# Variants of a nanobody designed against a DUF5753 domain-containing protein

The target was a DUF5753 domain-containing protein from Thermomonosporaceae.

Target sequence: MGEVLRAERAILLLRTRTGRKTTIRYLDTLAVALRPQGWRFVKLYRPAPIPLLRVYANGTEEIGIVVSVLATPGGTWGYHEARRGRRGYLSPCGDAKAAAEVVDGLLKHRMYPSTW

Starting nanobody, numbered sequentially along the chain: EVQLVESGGGVVQPGGSLRLSCAASGFTLSKYISYWYRQAAGIERELIASILRSGSTHYVDSVKGRFTISRDNSENTMYLQMNSLRAEDTGLYYCAKSSWYYDGKRYYNSGGYLVWGQGTLVTVSS

Predicted complex (target, then binder):
Amino acid sequence: MGEVLRAERAILLLRTRTGRKTTIRYLDTLAVALRPQGWRFVKLYRPAPIPLLRVYANGTEEIGIVVSVLATPGGTWGYHEARRGRRGYLSPCGDAKAAAEVVDGLLKHRMYPSTW
Amino acid sequence: EVQLVESGGGVVQPGGSLRLSCAASGFTLSKYISYWYRQAAGIERELIASILRSGSTHYVDSVKGRFTISRDNSENTMYLQMNSLRAEDTGLYYCAKSSWYYDGKRYYNSGGYLVWGQGTLVTVSS
């Protein structure tokens, strides 16, 4: 049982690393979808082994999230909060506007927890 | 138990229409982001439409203007209205729900990936 889960995780990690161009495209489309909502970005695609997108509040760098794209079961891809690994799953890739709403809501809650 | 059950697939000619249903049980559909995916033979699953908790909808370019995702909260059911169907739309159609949940104050993550239905087959063939 544990061996099957470890093998599956290794396969997903390999898909993530061999799909670097795909992960960058998904991060780029997320950044585009977040821009109208006023968020700022740092693209940390090099030299990181897995590309990262830092999203932060306009006027303060203290409130933010670092997003990665990882391969997920079923031949799909997902946005994740990078520091939480697979536990940080946020939203599937493929619809950047839907993903941006999740990220926007999370960040607004972090900024204004009593209101959002 | 949490379940999603798709129905409404079938065979239709190009230019025709179908309406898919996704009946949810074991959870309140409107508290989650929900999705439609499709999968053609030999290809990875493709996200095609989303409906957010607010009711806002989003579509990929290949279906925009032809497909409409909707939700009936009283029936706890999500729909995909597919119009102007093309041969390229042939495939298994899955509904899925996000692990992210909004309780009216904050988002929670149940720690999992999407929960999937079994799929319903759509064949567009002349």
């Amino acid at each position: 049982m544990g061996e099957v889960l470890r093998a599956e995780r290794a396969i997903l990690l390999l898909r993530t690393r061999t799909g670097r161009k795909t992960t960058i495209r998904y991060l780029d489309t997320l950044a585009v979808a977040l821009r109208p909502q006023g968020w700022r970005f740092v693209k940390l695609y090099r030299p990181a082994p897995i590309p990262l997108l830092r999203v932060y509040a306009n006027g303060t760098e203290e409130i933010g999230i670092v997003v990665s794209v990882l391969a997920t079961p079923g031949g799909t891809w997902g946005y994740h909060e990078a520091r939480r690994g697979r536990r940080g799953y946020l939203s599937p890739c493929g619809d950047a506007k839907a993903a941006a709403e999740v990220v926007d809501g999370l960040l607004k809650h972090r900024m204004y927890p009593s209101t959002w | 138990e949490v379940q999603l059950v798709e129905s409404g697939g079938g065979v239709v000619q190009p230019g025709g229409s179908l309406r898919l249903s996704c009946a949810a049980s074991g959870f309140t559909l409107s508290k989650y982001i929900s999705y439609w995916y499709r999968q053609a033979a030999g290809i990875e699953r493709e996200l095609i439409a989303s409906i957010l908790r607010s009711g806002s909808t989003h579509y990929v370019d290949s279906v925009k203007g032809r497909f409409t995702i909707s939700r009936d909260n009283s029936e706890n059911t999500m729909y995909l209205q597919m119009n102007s169907l093309r041969a390229e739309d042939t495939g298994l159609y899955y509904c899925a729900k996000s692990s992210w949940y909004y309780d009216g104050k904050r988002y929670y993550n149940s720690g999992g990936y999407l929960v999937w239905g079994q799929g319903t087959l759509v064949t567009v063939s002349s």

All structures and binding outcomes were computed, and none was tested experimentally.

1. The starting design, as first incumbent, received Ser99→Glu + Tyr102→Ile in CDR3. Ser99 had only grazed target Tyr89, and Tyr102 had no stable contact. Predicted binding was about preserved, and the incumbent stood. Neither new residue engaged the target, suggesting that little had depended on the old ones.

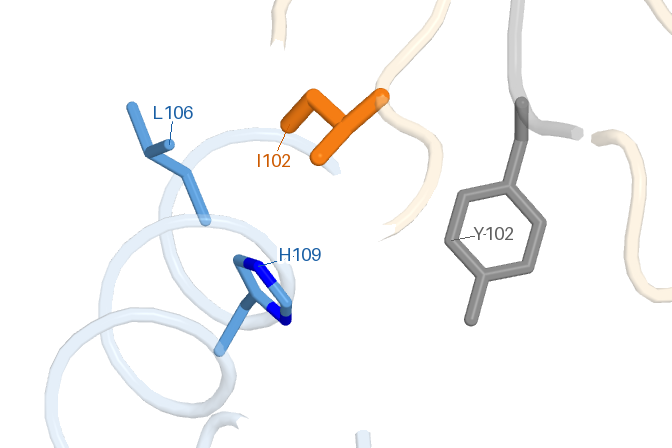
Tyr102→Ile with target Leu106 and His109, the old binder overlaid on the new pose (old side chain gray, new orange, target residues blue). Each close-up shows one of several predicted models, with close polar atoms joined by dashes; the text counts only contacts that most of the models share.

2. His58→Asn + Leu114→Met replaced a CDR2 histidine lying against target Asp95, Lys97 and Ala98, and a CDR3 leucine resting on target Pro92. The candidate was expected to bind less tightly and was set aside. No reliable pose emerged, so contacts could not explain the decline or assign it to either edit.

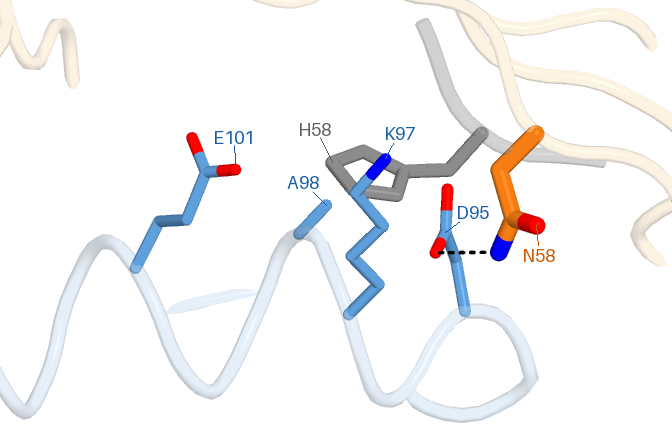
His58→Asn with target Asp95, Lys97, Ala98 and Glu101.

3. Ser99→Pro changed only the serine that grazed target Tyr89. The binder was now predicted to bind more readily, and this candidate became the incumbent. Pro99 packed against target Tyr89. Its compact ring probably offered the aromatic side chain a nonpolar surface, and may also have stiffened CDR3.

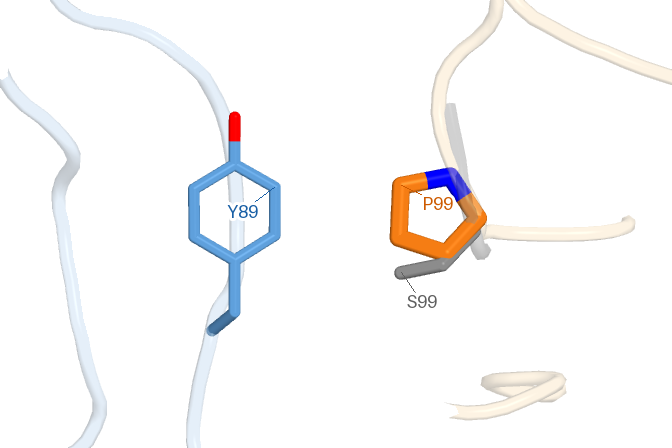
Ser99→Pro with target Tyr89.

4. Lys105→Thr + Gly112→Tyr + Leu114→Tyr altered CDR3. Lys105 had brushed target Trp116, Gly112 had brushed target Tyr89, and Leu114 had rested on target Pro92. The prediction was severely impaired binding, and the edits were dropped. The binder could not be placed with confidence. Crowding by the added rings was plausible, but no contacts were available to confirm it.

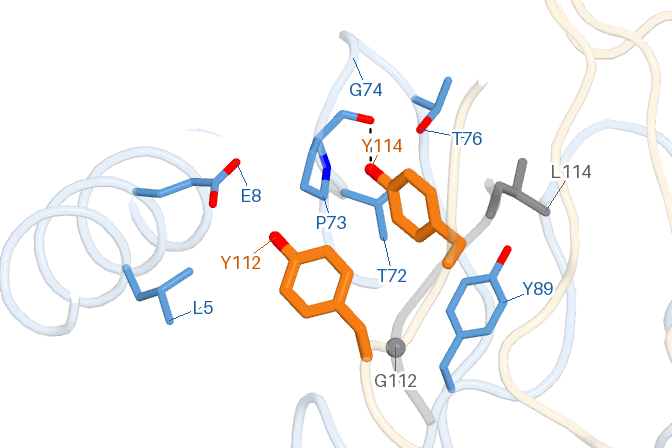
Leu114→Tyr + Gly112→Tyr with target Leu5, Glu8, Thr72, Pro73, Gly74, Thr76 and Tyr89.

5. Tyr113→Phe + Leu114→Val trimmed adjacent side chains. Tyr113 had nestled among target Thr72, Pro73, His80, Arg86 and Tyr89, hydrogen-bonding to Arg86, while Leu114 met target Pro92. The pair greatly compromised predicted affinity and was rejected. Phe113 retained only target Tyr89, whereas Val114 touched both Tyr89 and Pro92. The tyrosine hydroxyl may have held its ring in place, although neither edit was tested alone.

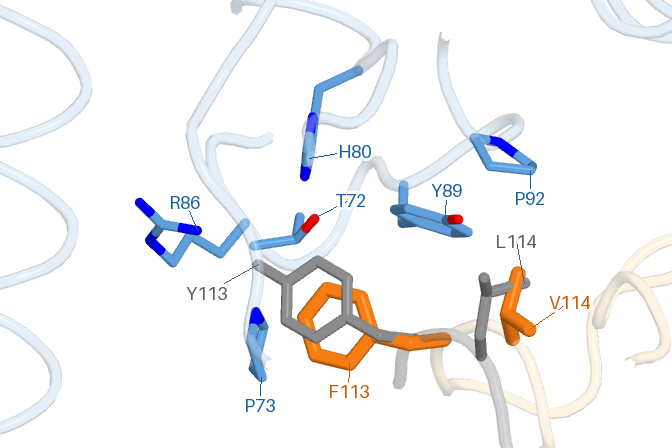
Tyr113→Phe + Leu114→Val with target Thr72, Pro73, His80, Arg86, Tyr89 and Pro92.

6. The next candidate carried Arg53→Asn + Asn109→Ser + Tyr113→Val. Arg53 had formed a salt bridge with target Glu101, Asn109 had hydrogen-bonded to the target Tyr89 backbone, and Tyr113 had occupied the site around target Arg86. Following these edits, the binder was predicted to bind far less tightly, and the incumbent remained. Asn53 and Ser109 made no lasting contact, and Val113 reached only target Tyr89. The shorter side chains probably fell short of their partners, and any of these losses could have contributed.

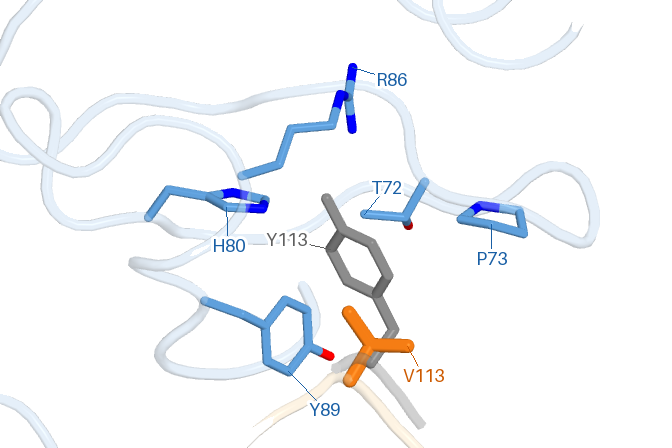
Tyr113→Val with target Thr72, Pro73, His80, Arg86 and Tyr89.

7. Tyr107→Phe removed the hydroxyl from a CDR3 ring lying on the target helix at Val102 and Gly105. Modelled binding was essentially unchanged, and the edit was not carried forward. Phe107 kept the same contacts, implying that the ring did the work here and the hydroxyl was dispensable.

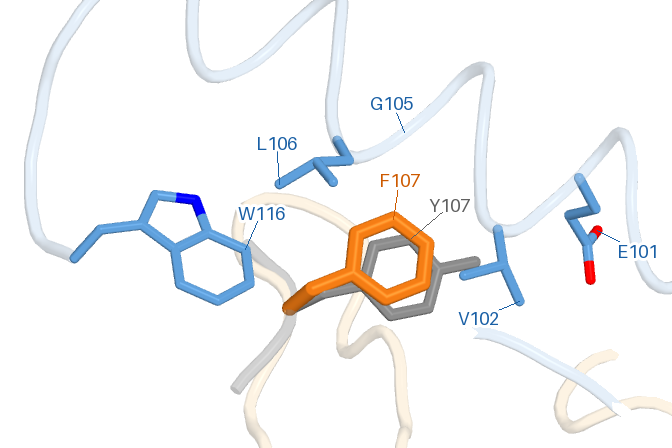
Tyr107→Phe with target Glu101, Val102, Gly105, Leu106 and Trp116.

8. Ser50→Lys + His58→Gln + Leu114→Val spanned CDR2 and CDR3. Ser50 had hydrogen-bonded to target Asp95, His58 had lain against target Asp95 and Lys97, and Leu114 against target Pro92. The edits were expected to leave binding much weaker and were discarded. Without a dependable pose, the cause stayed unresolved. Any attraction between the new lysine and target Asp95 was apparently insufficient in this combination.

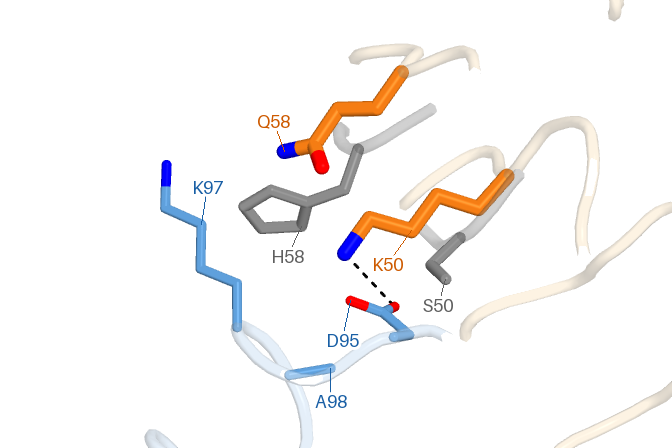
Ser50→Lys + His58→Gln with target Asp95, Lys97 and Ala98.

9. His58→Tyr + Trp100→Leu enlarged one side chain and shrank another. His58 had touched target Asp95 and Lys97. Trp100 had packed against target Leu90 and Val102 and hydrogen-bonded to the target backbone at Tyr89 and Leu90. So edited, the binder was predicted to bind more readily, and it became the incumbent. Tyr58 lay along target Lys97, Ala98 and Glu101 and hydrogen-bonded to that glutamate, as did binder Ser54 and Ser56. Leu100 kept only target Leu90. The smaller leucine may have let CDR2 settle with its hydroxyls around the carboxylate.

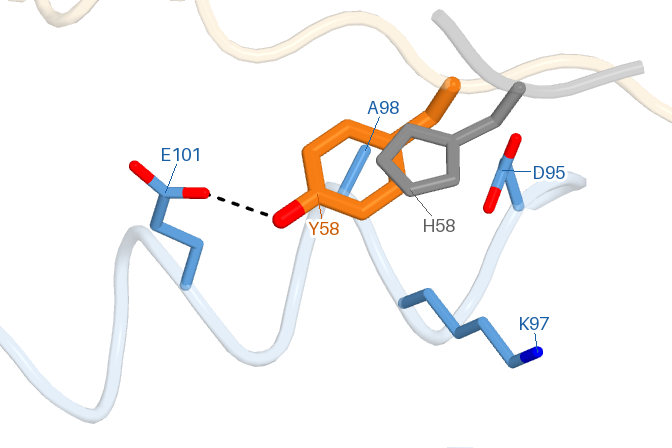
His58→Tyr with target Asp95, Lys97, Ala98 and Glu101.

10. Tyr35→Thr + Pro99→Tyr + Tyr113→Gln replaced residues that had met target Pro92, Tyr89 and the Arg86 site, respectively. Computed binding was heavily impaired, and the incumbent was retained. The binder adopted a different pose, with Tyr99 against target Leu14, Thr35 just grazing it and Gln113 disengaged. Changing several packing residues at once probably left the original site with too little support.

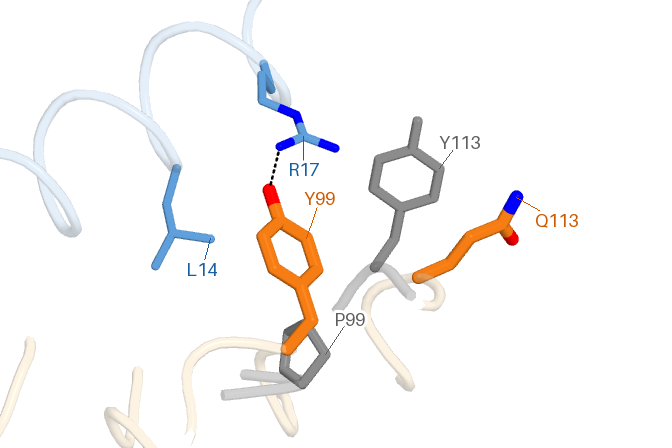
Tyr113→Gln + Pro99→Tyr with target Leu14 and Arg17, the old binder overlaid on the new pose.

11. Tyr58→Ser + Gly112→Trp + Leu114→Trp moved bulk from CDR2 to CDR3. Tyr58 had covered target Lys97, Ala98 and Glu101, while Gly112 skimmed target Tyr89 and Leu114 now rested on it. The combination sharply reduced predicted affinity and was not kept. In a shifted pose, Ser58 hydrogen-bonded to target Asp95. Trp112 met target Arg9, Leu12, Pro73 and Arg86, and Trp114 met target Thr72, Pro73 and Tyr89. The tryptophans may have levered the binder aside, since its Leu47 lost target Gly94 and Asp95, and its Leu52 lost target Glu101.

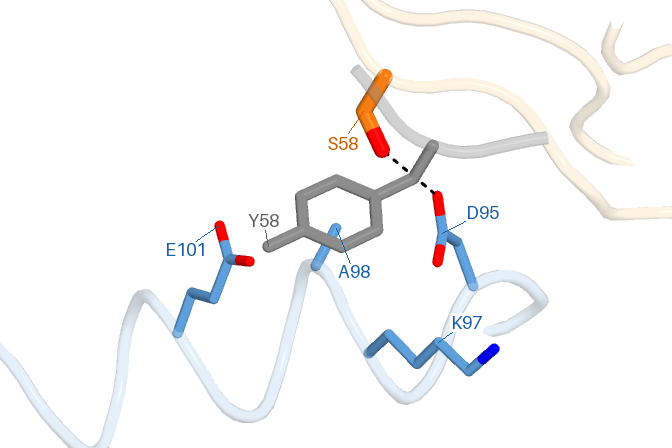
Tyr58→Ser with target Asp95, Lys97, Ala98 and Glu101.

12. This candidate combined Tyr58→Asn + Lys105→Ser + Tyr113→Glu. Tyr58 had engaged the target helix around Glu101, Lys105 had brushed target Ser114 and Trp116, and Tyr113 had filled the target's Arg86 site. After these edits, far weaker binding was predicted, and the incumbent stood. No trustworthy pose was obtained, so loss of aromatic packing remained only a plausible explanation.

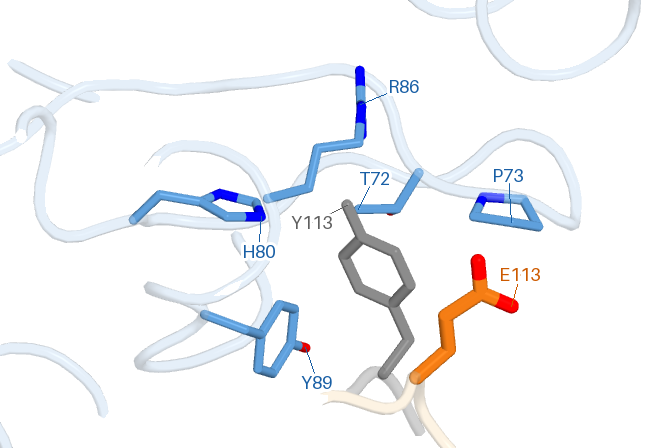
Tyr113→Glu with target Thr72, Pro73, His80, Arg86 and Tyr89.

13. Leu100→Trp restored the starting residue where leucine had touched target Leu90. Predicted binding was impaired, so Leu100 stayed. Trp100 regained target Val102 and its hydrogen bonds to the target backbone. However, binder Ser54 and Ser56 lost their bonds to target Glu101, and binder Tyr58 left target Lys97. Alongside Tyr58, the larger residue seemed to gain local contacts at the expense of CDR2's fit.

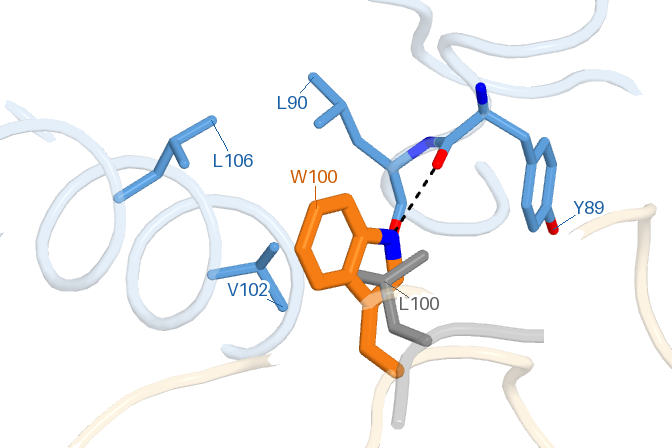
Leu100→Trp with target Tyr89, Leu90, Val102 and Leu106.

14. Tyr58→Gln changed only the residue that covered target Lys97 and Ala98 and hydrogen-bonded to Glu101. The edit was expected to leave the binder much less tightly bound and was rejected. Gln58 touched target Asp95 and Lys97 but missed Glu101, which also lost its bonds to binder Ser54 and Ser56. A flexible amide probably could not brace CDR2 against the helix as a flat ring did.

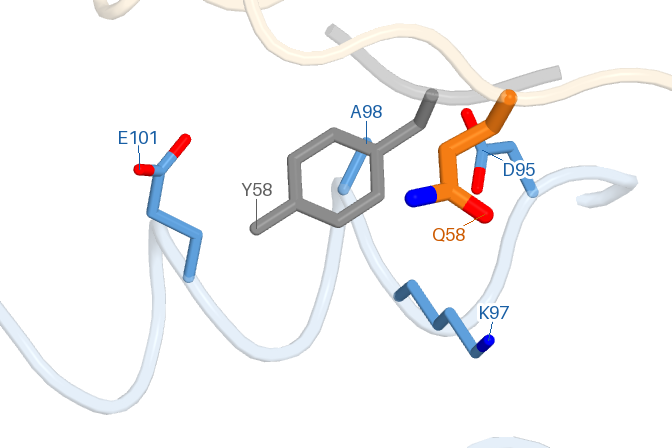
Tyr58→Gln with target Asp95, Lys97, Ala98 and Glu101.

15. Ile33→Leu + Tyr58→His + Lys105→Gly altered each CDR. Ile33 had skimmed target Val102, Tyr58 had engaged target Lys97, Ala98 and Glu101, and Lys105 had brushed target Ser114 and Trp116. The binder was now predicted to bind more readily and became the incumbent. His58 kept the packing against target Lys97 and Ala98 and the hydrogen bond to Glu101. Leu33 and Gly105 only grazed target Val102 and His109, respectively. Binder Leu52 gained target Ala98 and binder Tyr107 gained target Gly105, suggesting a closer fit along the helix, though no single edit could be credited.

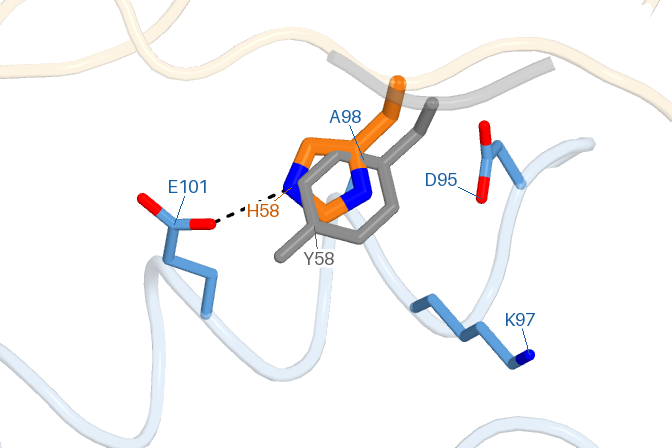
Tyr58→His with target Asp95, Lys97, Ala98 and Glu101.

Candidate 15 was the best overall, with a confidently modelled interface and predicted binding far better than that of the starting design. It differed from the start by Ile33→Leu + Ser99→Pro + Trp100→Leu + Lys105→Gly.

Final sequence: EVQLVESGGGVVQPGGSLRLSCAASGFTLSKYLSYWYRQAAGIERELIASILRSGSTHYVDSVKGRFTISRDNSENTMYLQMNSLRAEDTGLYYCAKSPLYYDGGRYYNSGGYLVWGQGTLVTVSS

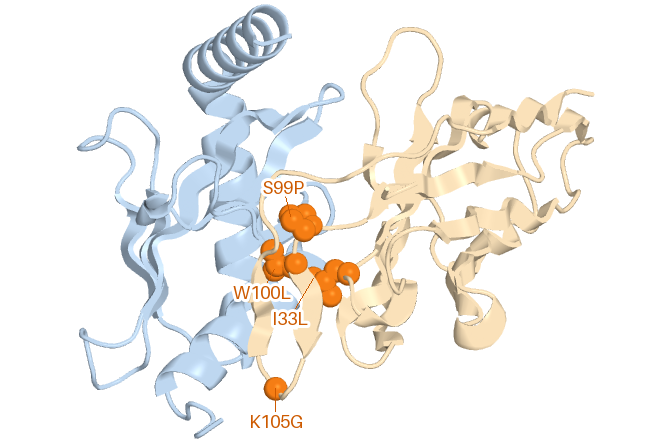
The final complex, with the target pale blue, the binder pale orange and side chains that differ from the start as orange spheres.

The predictions favored a binder that held both the target's Tyr89–Pro92 stretch and its Lys97–His109 helix. The former was best met by compact nonpolar residues, binder Pro99 and Leu100, supported by packing from Tyr35 and Leu47 and a hydrogen bond from Asn109 to the target backbone. Against the helix, binder position 58 favored a ring able to hydrogen-bond to target Glu101, either histidine or tyrosine, while tyrosine and phenylalanine served about equally at binder position 107.

The predictions also favored keeping binder Tyr113 beside target Arg86, flanked by Gly112 and Leu114. Every candidate that altered these residues ranked lower, although none was edited alone. Glutamine at binder position 58 was disfavored on its own, as was tryptophan at 100 alongside Tyr58. Added bulk appeared best avoided wherever it loosened CDR2's modelled hold on the helix.